Antibody variants against a bacterial YcfA-like protein

The target, YcfA-like protein: MHRLNKIQKILKTYKLQVVNTKKGKHPFKVKGIILGTTRHHTYPLKVHGKNPEISKSYLNGIIEEFNLPGNAFTT

The starting antibody Fv, numbered sequentially along each chain: VH: EVQLVESGGGLVQPGGSLRLSCAASGFTFSDYFIHWVRQSPGKGLEWVARILPGDDKTRYADSVKGRFTISADTSKNTAYLQMNSLRAEDTAIYYCSRTTESGRRILAYWGQGTLVTVSS VL: DIQMTQSPILLSASVGDRVTITCRASQDISNNLAWYQQRTNGSPRLLIYSASNLQSGVPSRFSGSRSGTDFTLTISSLQPEDEADYYCQQYLEYPFTFGAGTKVEIK

Modelled complex:
């Protein structure tokens, strides 16, 4: 189980950031360069609240979208 | 055990439509990426589309964008490929595939394939 | 798009031979490369991922290596059941792209 704050710390080590758009159906987005490329990418998160729990599906999505190591979120 | 079974292939005229199904079992369907990859004598293996069934994240090859729609029904553990405006170059065996547990881009599990023939 | 150039197109060898298939990426893909086997009337089967990691259940006679953008699949001692088509595939970025394939025949 991972909350957004913990995930943000891990993402920062991969030079990825979580931004709050303040509006719309996807208030949080993960942004940055896909690992091993020069391409910028944005992946919206359909979660709400100040520090929401992030599902396994979303963690797997983040890993795939940004080409992170499969164990990126393992503690 | 992980199983993927494609169905819905057949003969269709150019401009026609067809819907392929990928019935999945042996894993938590919503957690893994499902891909469609096709194989033809002229173009070989060609990646088509993918979806993460637990959200609405899709991607498509440029050659099918606007004509094909990938979707998933988590209640039926089934992914779909809706193919519209079919062309002769869409003739292929269509496979669905699931990624590994540790590699979200690595296509480890493949179905048997379903043949789509687009011909007058 | 990243092009994958595979050679040879056809390889004929005897049981017991060491077989080498090569694949070149049109740009740096790091280790984001997979090798697949496809037997006649079969589906692709993952052999190698991350350029050199052997997939579970694949015989140890299969190995993969990388030198820059050149990737090699090696079968150390060819067996009759290894007669198949072999494909490389990059998965660094979409669209994922495949080599044109190498047919391995037993003499």
């Amino acid at each position: 189980m991972h909350r957004l704050n913990k995930i943000q710390k891990i993402l920062k080590t991969y030079k990825l950031q979580v931004v709050n758009t303040k509006k719309g159906k996807h208030p949080f987005k993960v942004k940055g360069i896909i690992l091993g490329t020069t391409r910028h990418h944005t992946y919206p998160l359909k979660v709400h609240g100040k520090n929401p729990e992030i599902s396994k599906s979303y963690l797997n999505g983040i890993i795939e979208e940004f080409n992170l190591p499969g164990n990126a979120f393992t503690t | 055990e992980v199983q993927l079974v494609e169905s819905g292939g057949g003969l269709v005229q150019p401009g026609g439509s067809l819907r392929l199904s990928c019935a999945a079992s042996g894993f938590t369907f919503s957690d893994y990426f499902i891909h469609w990859v096709r194989q033809s004598p002229g173009k070989g293996l060609e990646w088509v589309a993918r979806i993460l069934p637990g959200d609405d994240k899709t991607r498509y090859a440029d050659s099918v964008k606007g004509r094909f729609t990938i979707s998933a029904d988590t209640s039926k553990n089934t992914a779909y490929l809706q193919m519209n405006s079919l062309r002769a170059e869409d003739t292929a065996i269509y496979y669905c595939s699931r990624t590994t547990e540790s590699g979200r881009r690595i296509l480890a599990y493949w179905g048997q394939g379903t043949l789509v023939t687009v011909s007058s | 798009d990243i092009q994958m150039t595979q050679s040879p197109i056809l390889l004929s060898a005897s049981v017991g031979d060491r077989v080498t298939i090569t694949c070149r990426a049109s740009q740096d893909i790091s280790n984001n490369l997979a090798w697949y086997q496809q037997r006649t009337n079969g589906s692709p089967r993952l052999l190698i991922y991350s350029a050199s990691n052997l997939q579970s259940g694949v015989p140890s006679r299969f190995s993969g290596s990388r030198s820059g953008t050149d990737f090699t699949l090696t079968i150390s001692s060819l067996q009759p059941e290894d007669e198949a088509d072999y494909y490389c595939q990059q998965y660094l970025e979409y669209p994922f792209t495949f080599g044109a394939g190498t047919k391995v025949e037993i003499k």

None of these antibodies has been made or assayed, so every structure and every effect on binding is a prediction.

1. What does heavy p.Arg59His do in CDR-H2? Predicted binding is weaker, and the starting design remains the incumbent. Arg59 forms a salt bridge with target Glu65, whereas the mutant cannot be placed with confidence. Histidine, shorter and mostly uncharged, is probably a poor partner for that carboxylate.

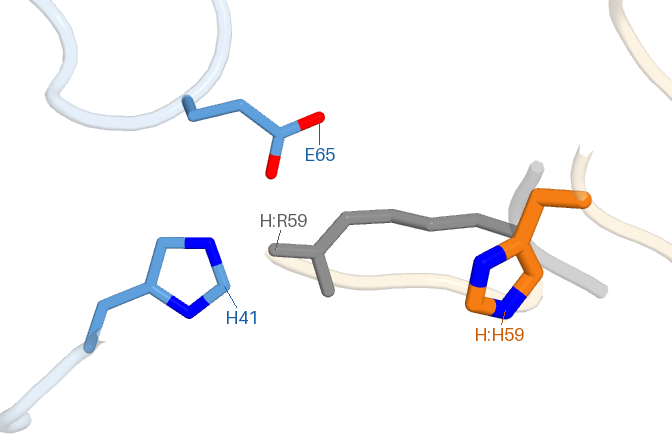
Heavy p.Arg59His near target His41 and Glu65, with the old side chain gray, the new one orange and target residues blue. Throughout, dashed lines are the polar contacts of just the one model drawn; the description keeps to bonds found in a majority of the models.

2. How does heavy p.Lys57Thr + light p.Asn32Ser fare? It underperforms in silico and is set aside. In the incumbent, heavy Lys57 of CDR-H2 lies against target Tyr43, and light Asn32 of CDR-L1 grazes target Asn67. Shorter side chains may fall short of these partners, but the mutant has no reliable pose to confirm it.

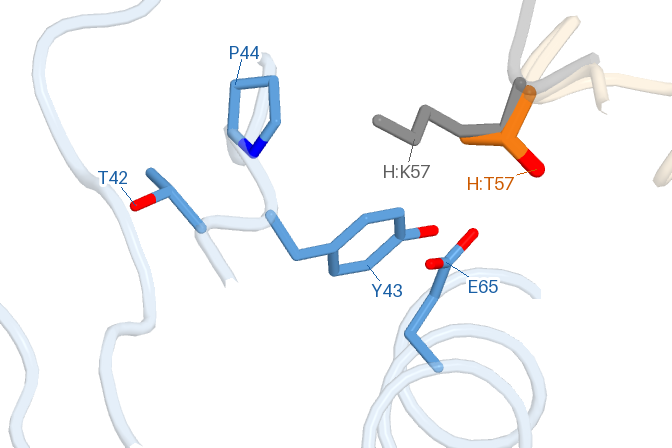
Heavy p.Lys57Thr, overlaid on the earlier pose, near target Tyr43 and Glu65.

3. What follows from heavy p.Asp31Glu + heavy p.Leu52Phe + light p.Leu92Ala? Computed binding goes down, so the incumbent stays. Heavy Asp31 in CDR-H1 rests on target Lys56 and hydrogen-bonds through its backbone to target Asn60. Heavy Leu52 skims target Ser57 and Gly61, while light Leu92 in CDR-L3 covers target Gly36 and Thr37. With the mutant's placement uncertain, heavy-chain crowding and lost light-chain packing are both plausible.

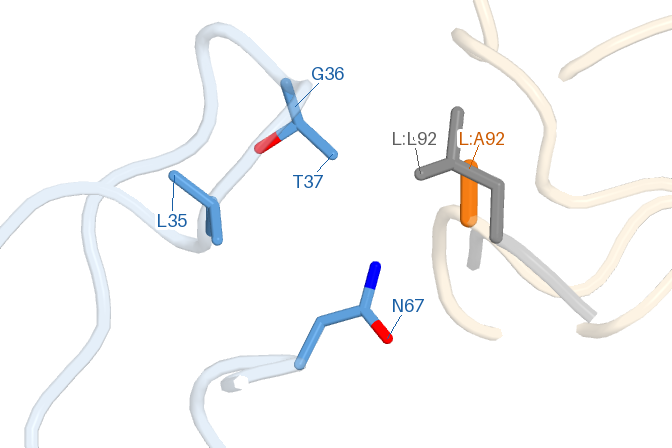
Light p.Leu92Ala beside target Gly36 and Thr37.

4. And heavy p.Arg105Leu + light p.Glu93Arg + light p.Tyr94Arg? The combination is computed to be unfavorable and is dropped. Heavy Arg105 in CDR-H3 engages both the carboxylate and the backbone of target Glu64, which light Tyr94 also hydrogen-bonds. Light Glu93 pairs with target Arg39. No dependable pose emerges, but leucine cannot make arginine's polar bonds, and light Arg93 would face a like charge.

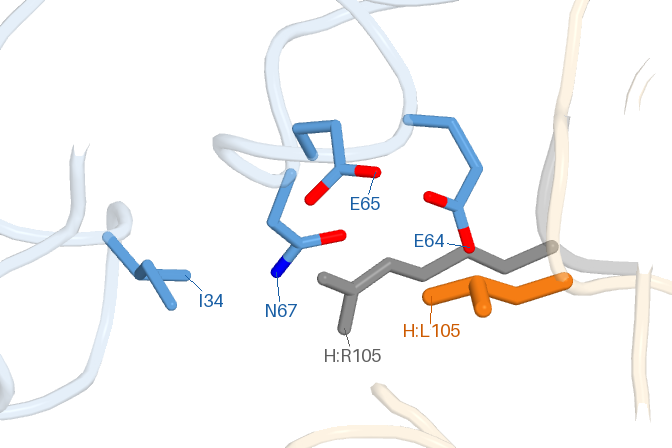
Heavy p.Arg105Leu, overlaid on the earlier pose, near target Glu64 and Asn67.

5. What happens with heavy p.Arg50Lys + heavy p.Asp55Leu, both in CDR-H2? Predicted binding is stronger, and this mutant becomes the incumbent. Arg50 bridges target Glu64 and Glu65; Lys50 keeps only Glu64. Leu55 trades aspartate's hydrogen bond to target Tyr43 for packing against target Ser57 and Tyr58, and heavy Asp31 gains a hydrogen bond to that serine. Covering the tyrosine with a nonpolar side chain may help, though neither replacement is tested alone.

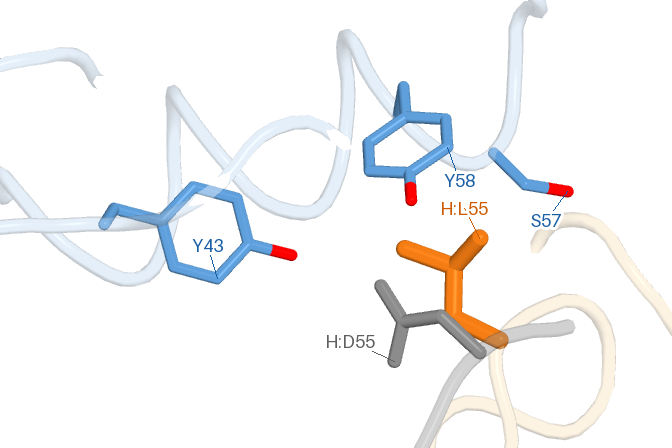
Heavy p.Asp55Leu among target Tyr43, Ser57 and Tyr58.

6. Where does heavy p.Leu55Phe + heavy p.Glu101Tyr + light p.Tyr94Phe lead? Computed binding falls sharply, leaving the incumbent in place and the mutant's position unresolved. Phenylalanine may be too bulky for heavy Leu55's spot on target Ser57 and Tyr58, and at light 94 it lacks the hydroxyl for bonding to target Glu64. Heavy Glu101 in CDR-H3 only brushes target Gly70, so its part is unclear.

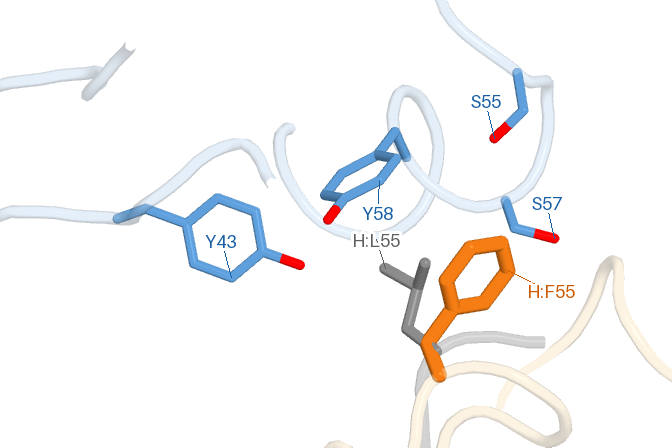
Heavy p.Leu55Phe, overlaid on the earlier pose, near target Ser57 and Tyr58.

7. What does heavy p.Phe33Leu do alone in CDR-H1? It is predicted to stabilize the complex and is carried forward. Phe33 lies over Gly61 and Glu64 of a target helix, while Leu33 retains only Glu64. Heavy Lys50 now presses against Glu64 and also reaches target Glu65, and heavy Glu101 pairs with target Lys56. The smaller side chain may let these charged neighbors settle closer.

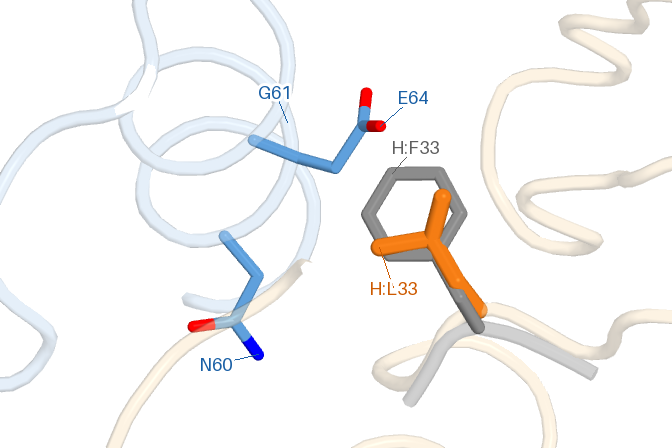
Heavy p.Phe33Leu against target Gly61 and Glu64.

8. How about heavy p.Asp31Glu + heavy p.Lys50Arg + heavy p.Arg105Tyr? This mutant badly underperforms in silico and is discarded, with no trustworthy pose. Tyrosine cannot replace Arg105's salt bridge to target Glu64. Glu31 and Arg50 preserve charge, but their extra size might disturb the bonds to target Ser57 and to target Glu64 and Glu65, respectively.

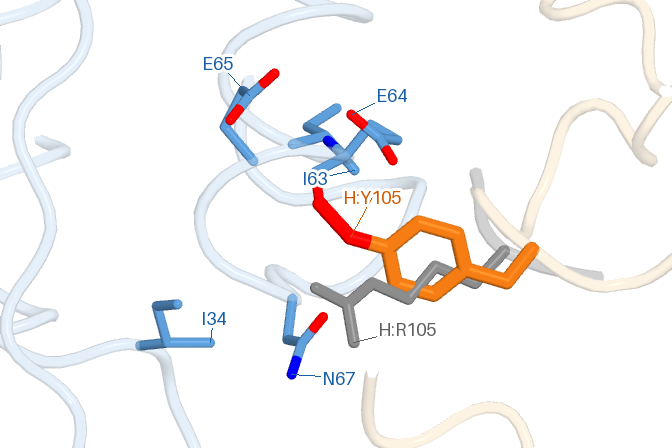
Heavy p.Arg105Tyr near target Glu64 and Asn67.

9. What is the effect of heavy p.Leu52Ser? It is predicted to destabilize the complex severely, so leucine stays. Leu52 makes only glancing contact with target Tyr43, Ser57 and Gly61, which hardly explains why the mutant loses a convincing pose. Perhaps leucine fills space or supports CDR-H2 in a way small, polar serine cannot.

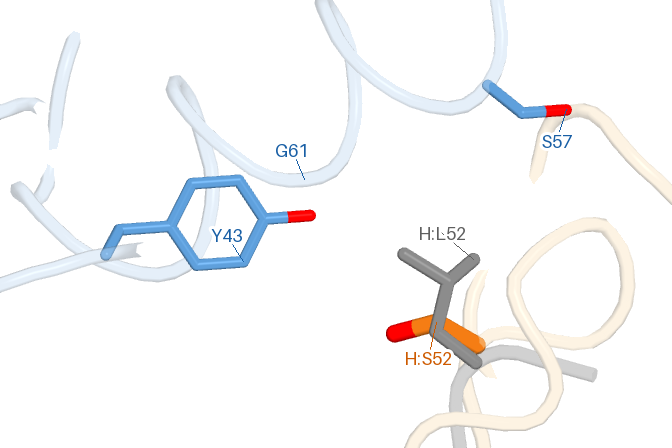
Heavy p.Leu52Ser near target Tyr43, Ser57 and Gly61.

10. What comes of heavy p.Lys50Arg + heavy p.Leu55Asp + heavy p.Arg104Val? Predicted binding is much weaker, and the incumbent holds. Arg50 keeps the bridges to target Glu64 and Glu65, heavy Arg59 regains Glu65, and Asp55 hydrogen-bonds to target Tyr43 and Ser57. In CDR-H3, Val104 preserves arginine's packing on target Asn60, Ile63 and Glu64 but loses its hydrogen bond to Asn60. These contacts do not account for so large a drop, though the mutant does undo mutant 5's replacements.

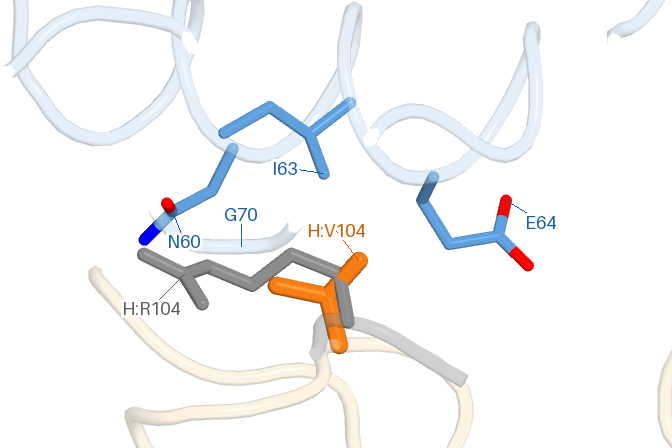
Heavy p.Arg104Val beside target Asn60, Ile63 and Glu64.

11. How does heavy p.Leu33Lys + heavy p.Arg104Thr + heavy p.Arg105Thr compare? It is computed to be strongly unfavorable and goes no further. All three original residues lie against target Glu64, and the mutant has no well-defined pose. Threonine at 105 gives up the salt bridge there, while Lys33 may bring a charge where nonpolar packing fits better.

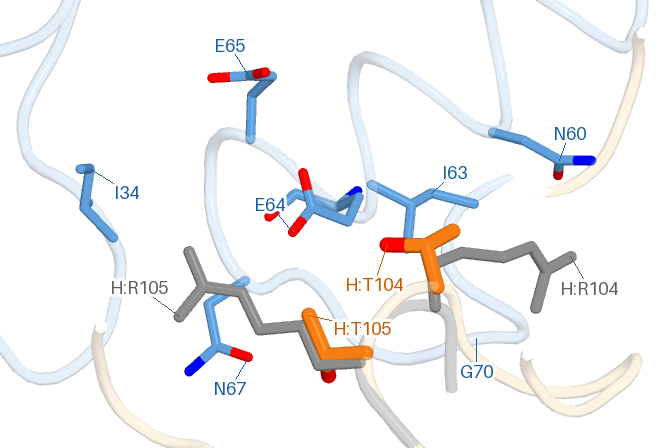
Heavy p.Arg104Thr + heavy p.Arg105Thr, overlaid on the earlier pose, near target Asn60, Ile63, Glu64 and Asn67.

12. What about heavy p.Arg104Gly + light p.Ile29Val + light p.Phe96Trp? The mutant outperforms the incumbent in silico and takes its place. Gly104 gives up arginine's bond to target Asn60 and only skims target Ile63 and Glu64, and heavy Glu101 loses target Lys56. Light Trp96 in CDR-L3 newly grazes Glu64, while light 29 in CDR-L1 makes no lasting contact either way. The contacts leave the gain unexplained; glycine might let CDR-H3 bend more comfortably.

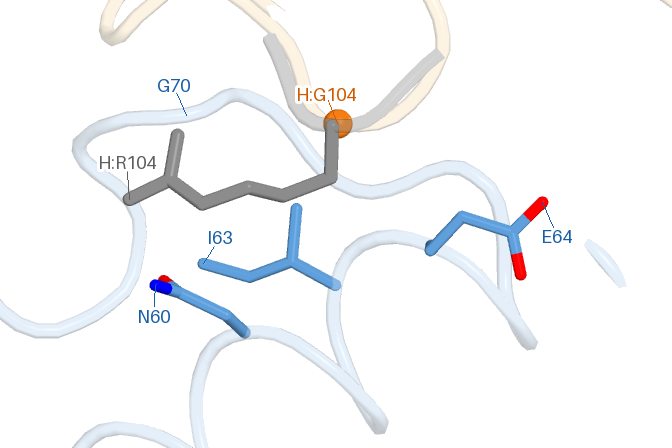
Heavy p.Arg104Gly near target Ile63 and Glu64.

13. What does heavy p.Gly54Asp + heavy p.Lys57Asp do in CDR-H2? Computed binding drops steeply, and neither replacement is kept. Lys57 leans on target Tyr43 near the like-charged target Lys46, so an acid there looks reasonable. Gly54, however, sits just off target Ser57, where a side chain might crowd the target or strain the loop. The mutant's uncertain pose cannot settle the matter.

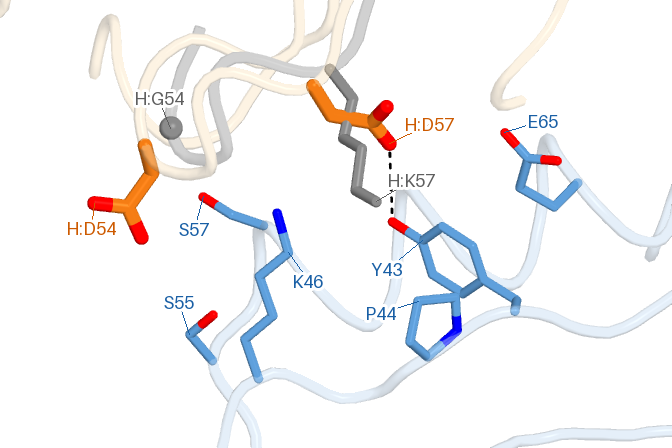
Heavy p.Gly54Asp + heavy p.Lys57Asp near target Tyr43, Lys46 and Ser57.

14. And heavy p.Ser30Gly + heavy p.Arg105Tyr + light p.Leu92Asn? Predicted binding is far weaker, so the incumbent is unchanged. No clear pose results. Glycine could in principle keep heavy Ser30's backbone bond to target Ser57, but Tyr105 again removes a charge from target Glu64, and Asn92 puts a polar group where leucine covers target Gly36 and Thr37.

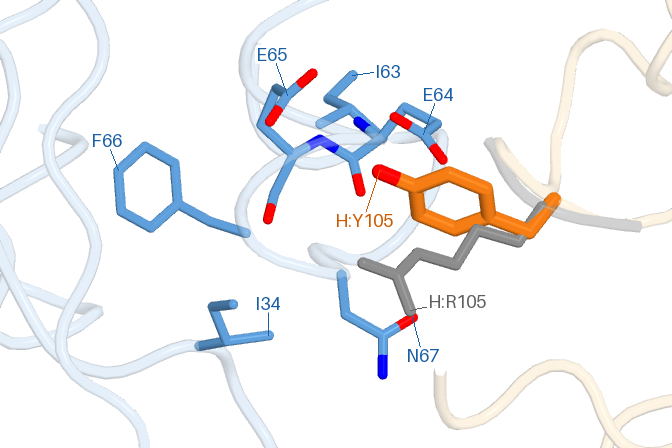
Heavy p.Arg105Tyr, overlaid on the earlier pose, near target Glu64 and Asn67.

15. How does heavy p.Tyr32Ser + heavy p.Lys57Asp + heavy p.Thr100Asp turn out? Computed binding goes up, making this the new incumbent. Asp57 keeps the packing on target Tyr43, adds a hydrogen bond to it, and removes the like charge near target Lys46. Ser32 loses tyrosine's faint contact with target Lys56 and Asn60, and position 100 still has no steady partner. Heavy Asp31 gains a bond to the backbone of target Ser57, and heavy Arg59 pairs with target Glu65. Asp57 is a plausible contributor, which casts suspicion on Asp54 in mutant 13, though neither is isolated.

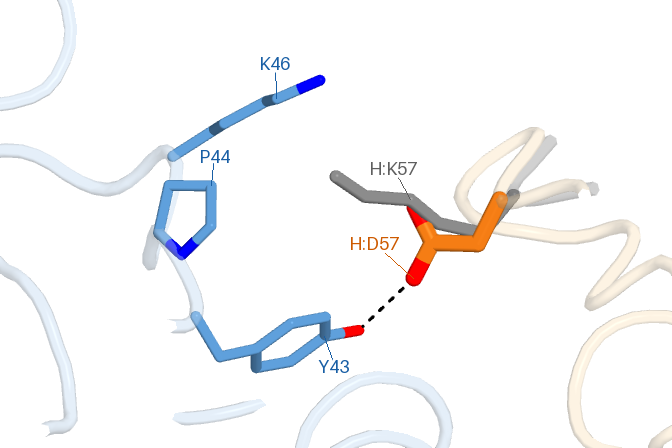
Heavy p.Lys57Asp beside target Tyr43 and Lys46.

16. What results from heavy p.Leu33Asn + heavy p.Lys50His + heavy p.Leu55Phe? The set is predicted to destabilize the complex greatly and is not retained. Without a credible pose, we can only infer why. Asn33 weakens nonpolar packing on target Glu64, His50 largely removes the charge facing target Glu64 and Glu65, and Phe55 may again fit poorly against target Ser57 and Tyr58.

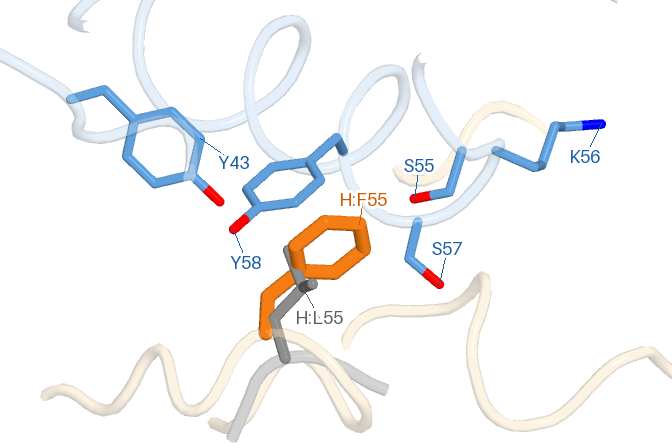
Heavy p.Leu55Phe, overlaid on the earlier pose, near target Ser57 and Tyr58.

17. What does light p.Leu92Ile + light p.Tyr94Leu do in CDR-L3? It underperforms by a wide margin in silico, and the incumbent stands. The mutant's placement is doubtful. Leu94 cannot reproduce tyrosine's hydrogen bond to target Glu64, and isoleucine, branching nearer the backbone, may sit differently on target Gly36 and Thr37.

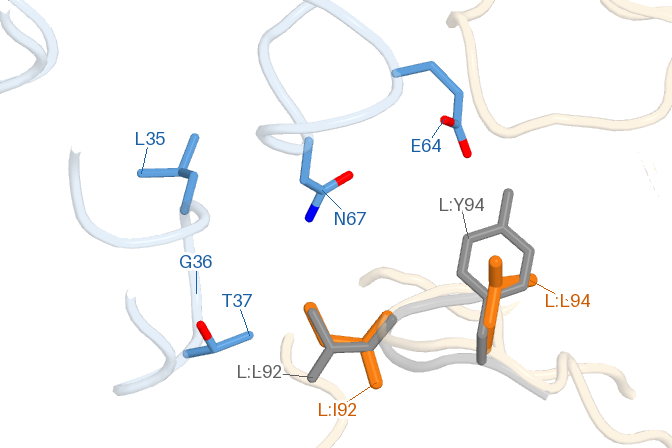
Light p.Leu92Ile + light p.Tyr94Leu, overlaid on the earlier pose, near target Gly36, Thr37 and Glu64.

18. How does heavy p.Gly103Thr + light p.Trp96Asn fare? The pair is computed to be highly unfavorable and is left out. Heavy Gly103 brushes target Asn60, Ile63 and Glu64, and light Trp96 brushes Glu64; neither replacement keeps steady contact. Heavy Glu101 regains target Lys56 and light Glu93 packs against target Arg39. Such small losses hardly explain the drop, so altered loop shape may be involved.

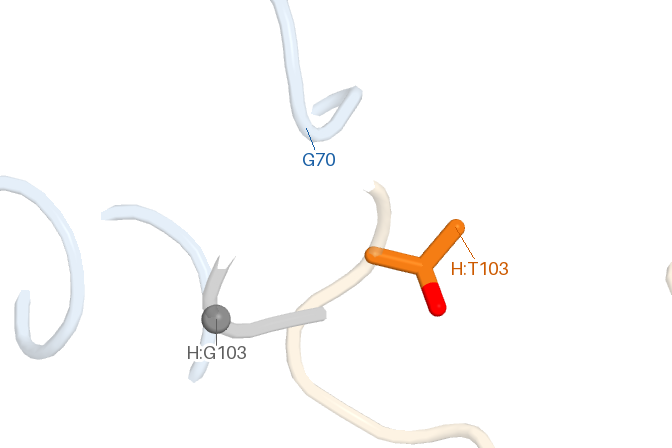
Heavy p.Gly103Thr near target Gly70, with the old binder overlaid on the new pose.

Mutant 15 is the best overall, carrying the replacements from mutants 5, 7, 12 and 15. Its predicted binding is far stronger than the starting design's, with moderate confidence in the modelled interface.

Its sequence: VH: EVQLVESGGGLVQPGGSLRLSCAASGFTFSDSLIHWVRQSPGKGLEWVAKILPGLDDTRYADSVKGRFTISADTSKNTAYLQMNSLRAEDTAIYYCSRTDESGGRILAYWGQGTLVTVSS VL: DIQMTQSPILLSASVGDRVTITCRASQDVSNNLAWYQQRTNGSPRLLIYSASNLQSGVPSRFSGSRSGTDFTLTISSLQPEDEADYYCQQYLEYPWTFGAGTKVEIK

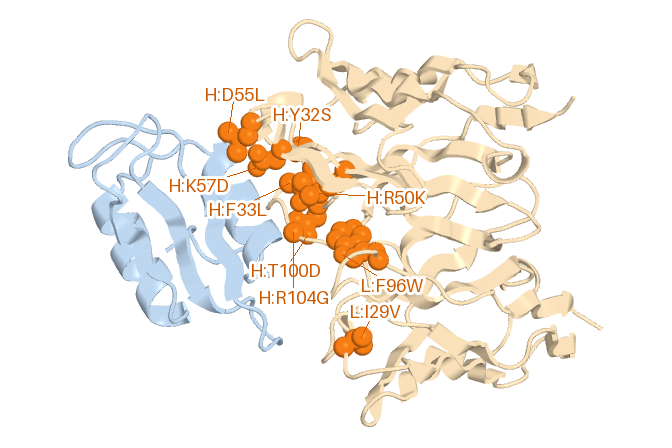
The whole final complex, with the target pale blue, the binder pale orange and side chains that differ from the start as orange spheres.

What, then, does this target want? The predictions favor positive charges around its helical Glu64 and Glu65, supplied by heavy Lys50, Arg59 and Arg105, with a hydrogen bond from light Tyr94. They favor acids at heavy 31 and 57 and light 93, facing target Lys56 and Ser57, Tyr43 near Lys46, and Arg39, respectively. Medium-sized nonpolar side chains suit the packing sites, with leucine at heavy 33, 52 and 55 and light 92. Glycines at heavy 54, 103 and 104 accompany the best result.

The predictions argue most directly against histidine at heavy 59, serine at heavy 52 and phenylalanine at heavy 33. On evidence from combined replacements, they also discourage uncharged residues at heavy 105, phenylalanine at heavy 55 and loss of the hydroxyl at light 94.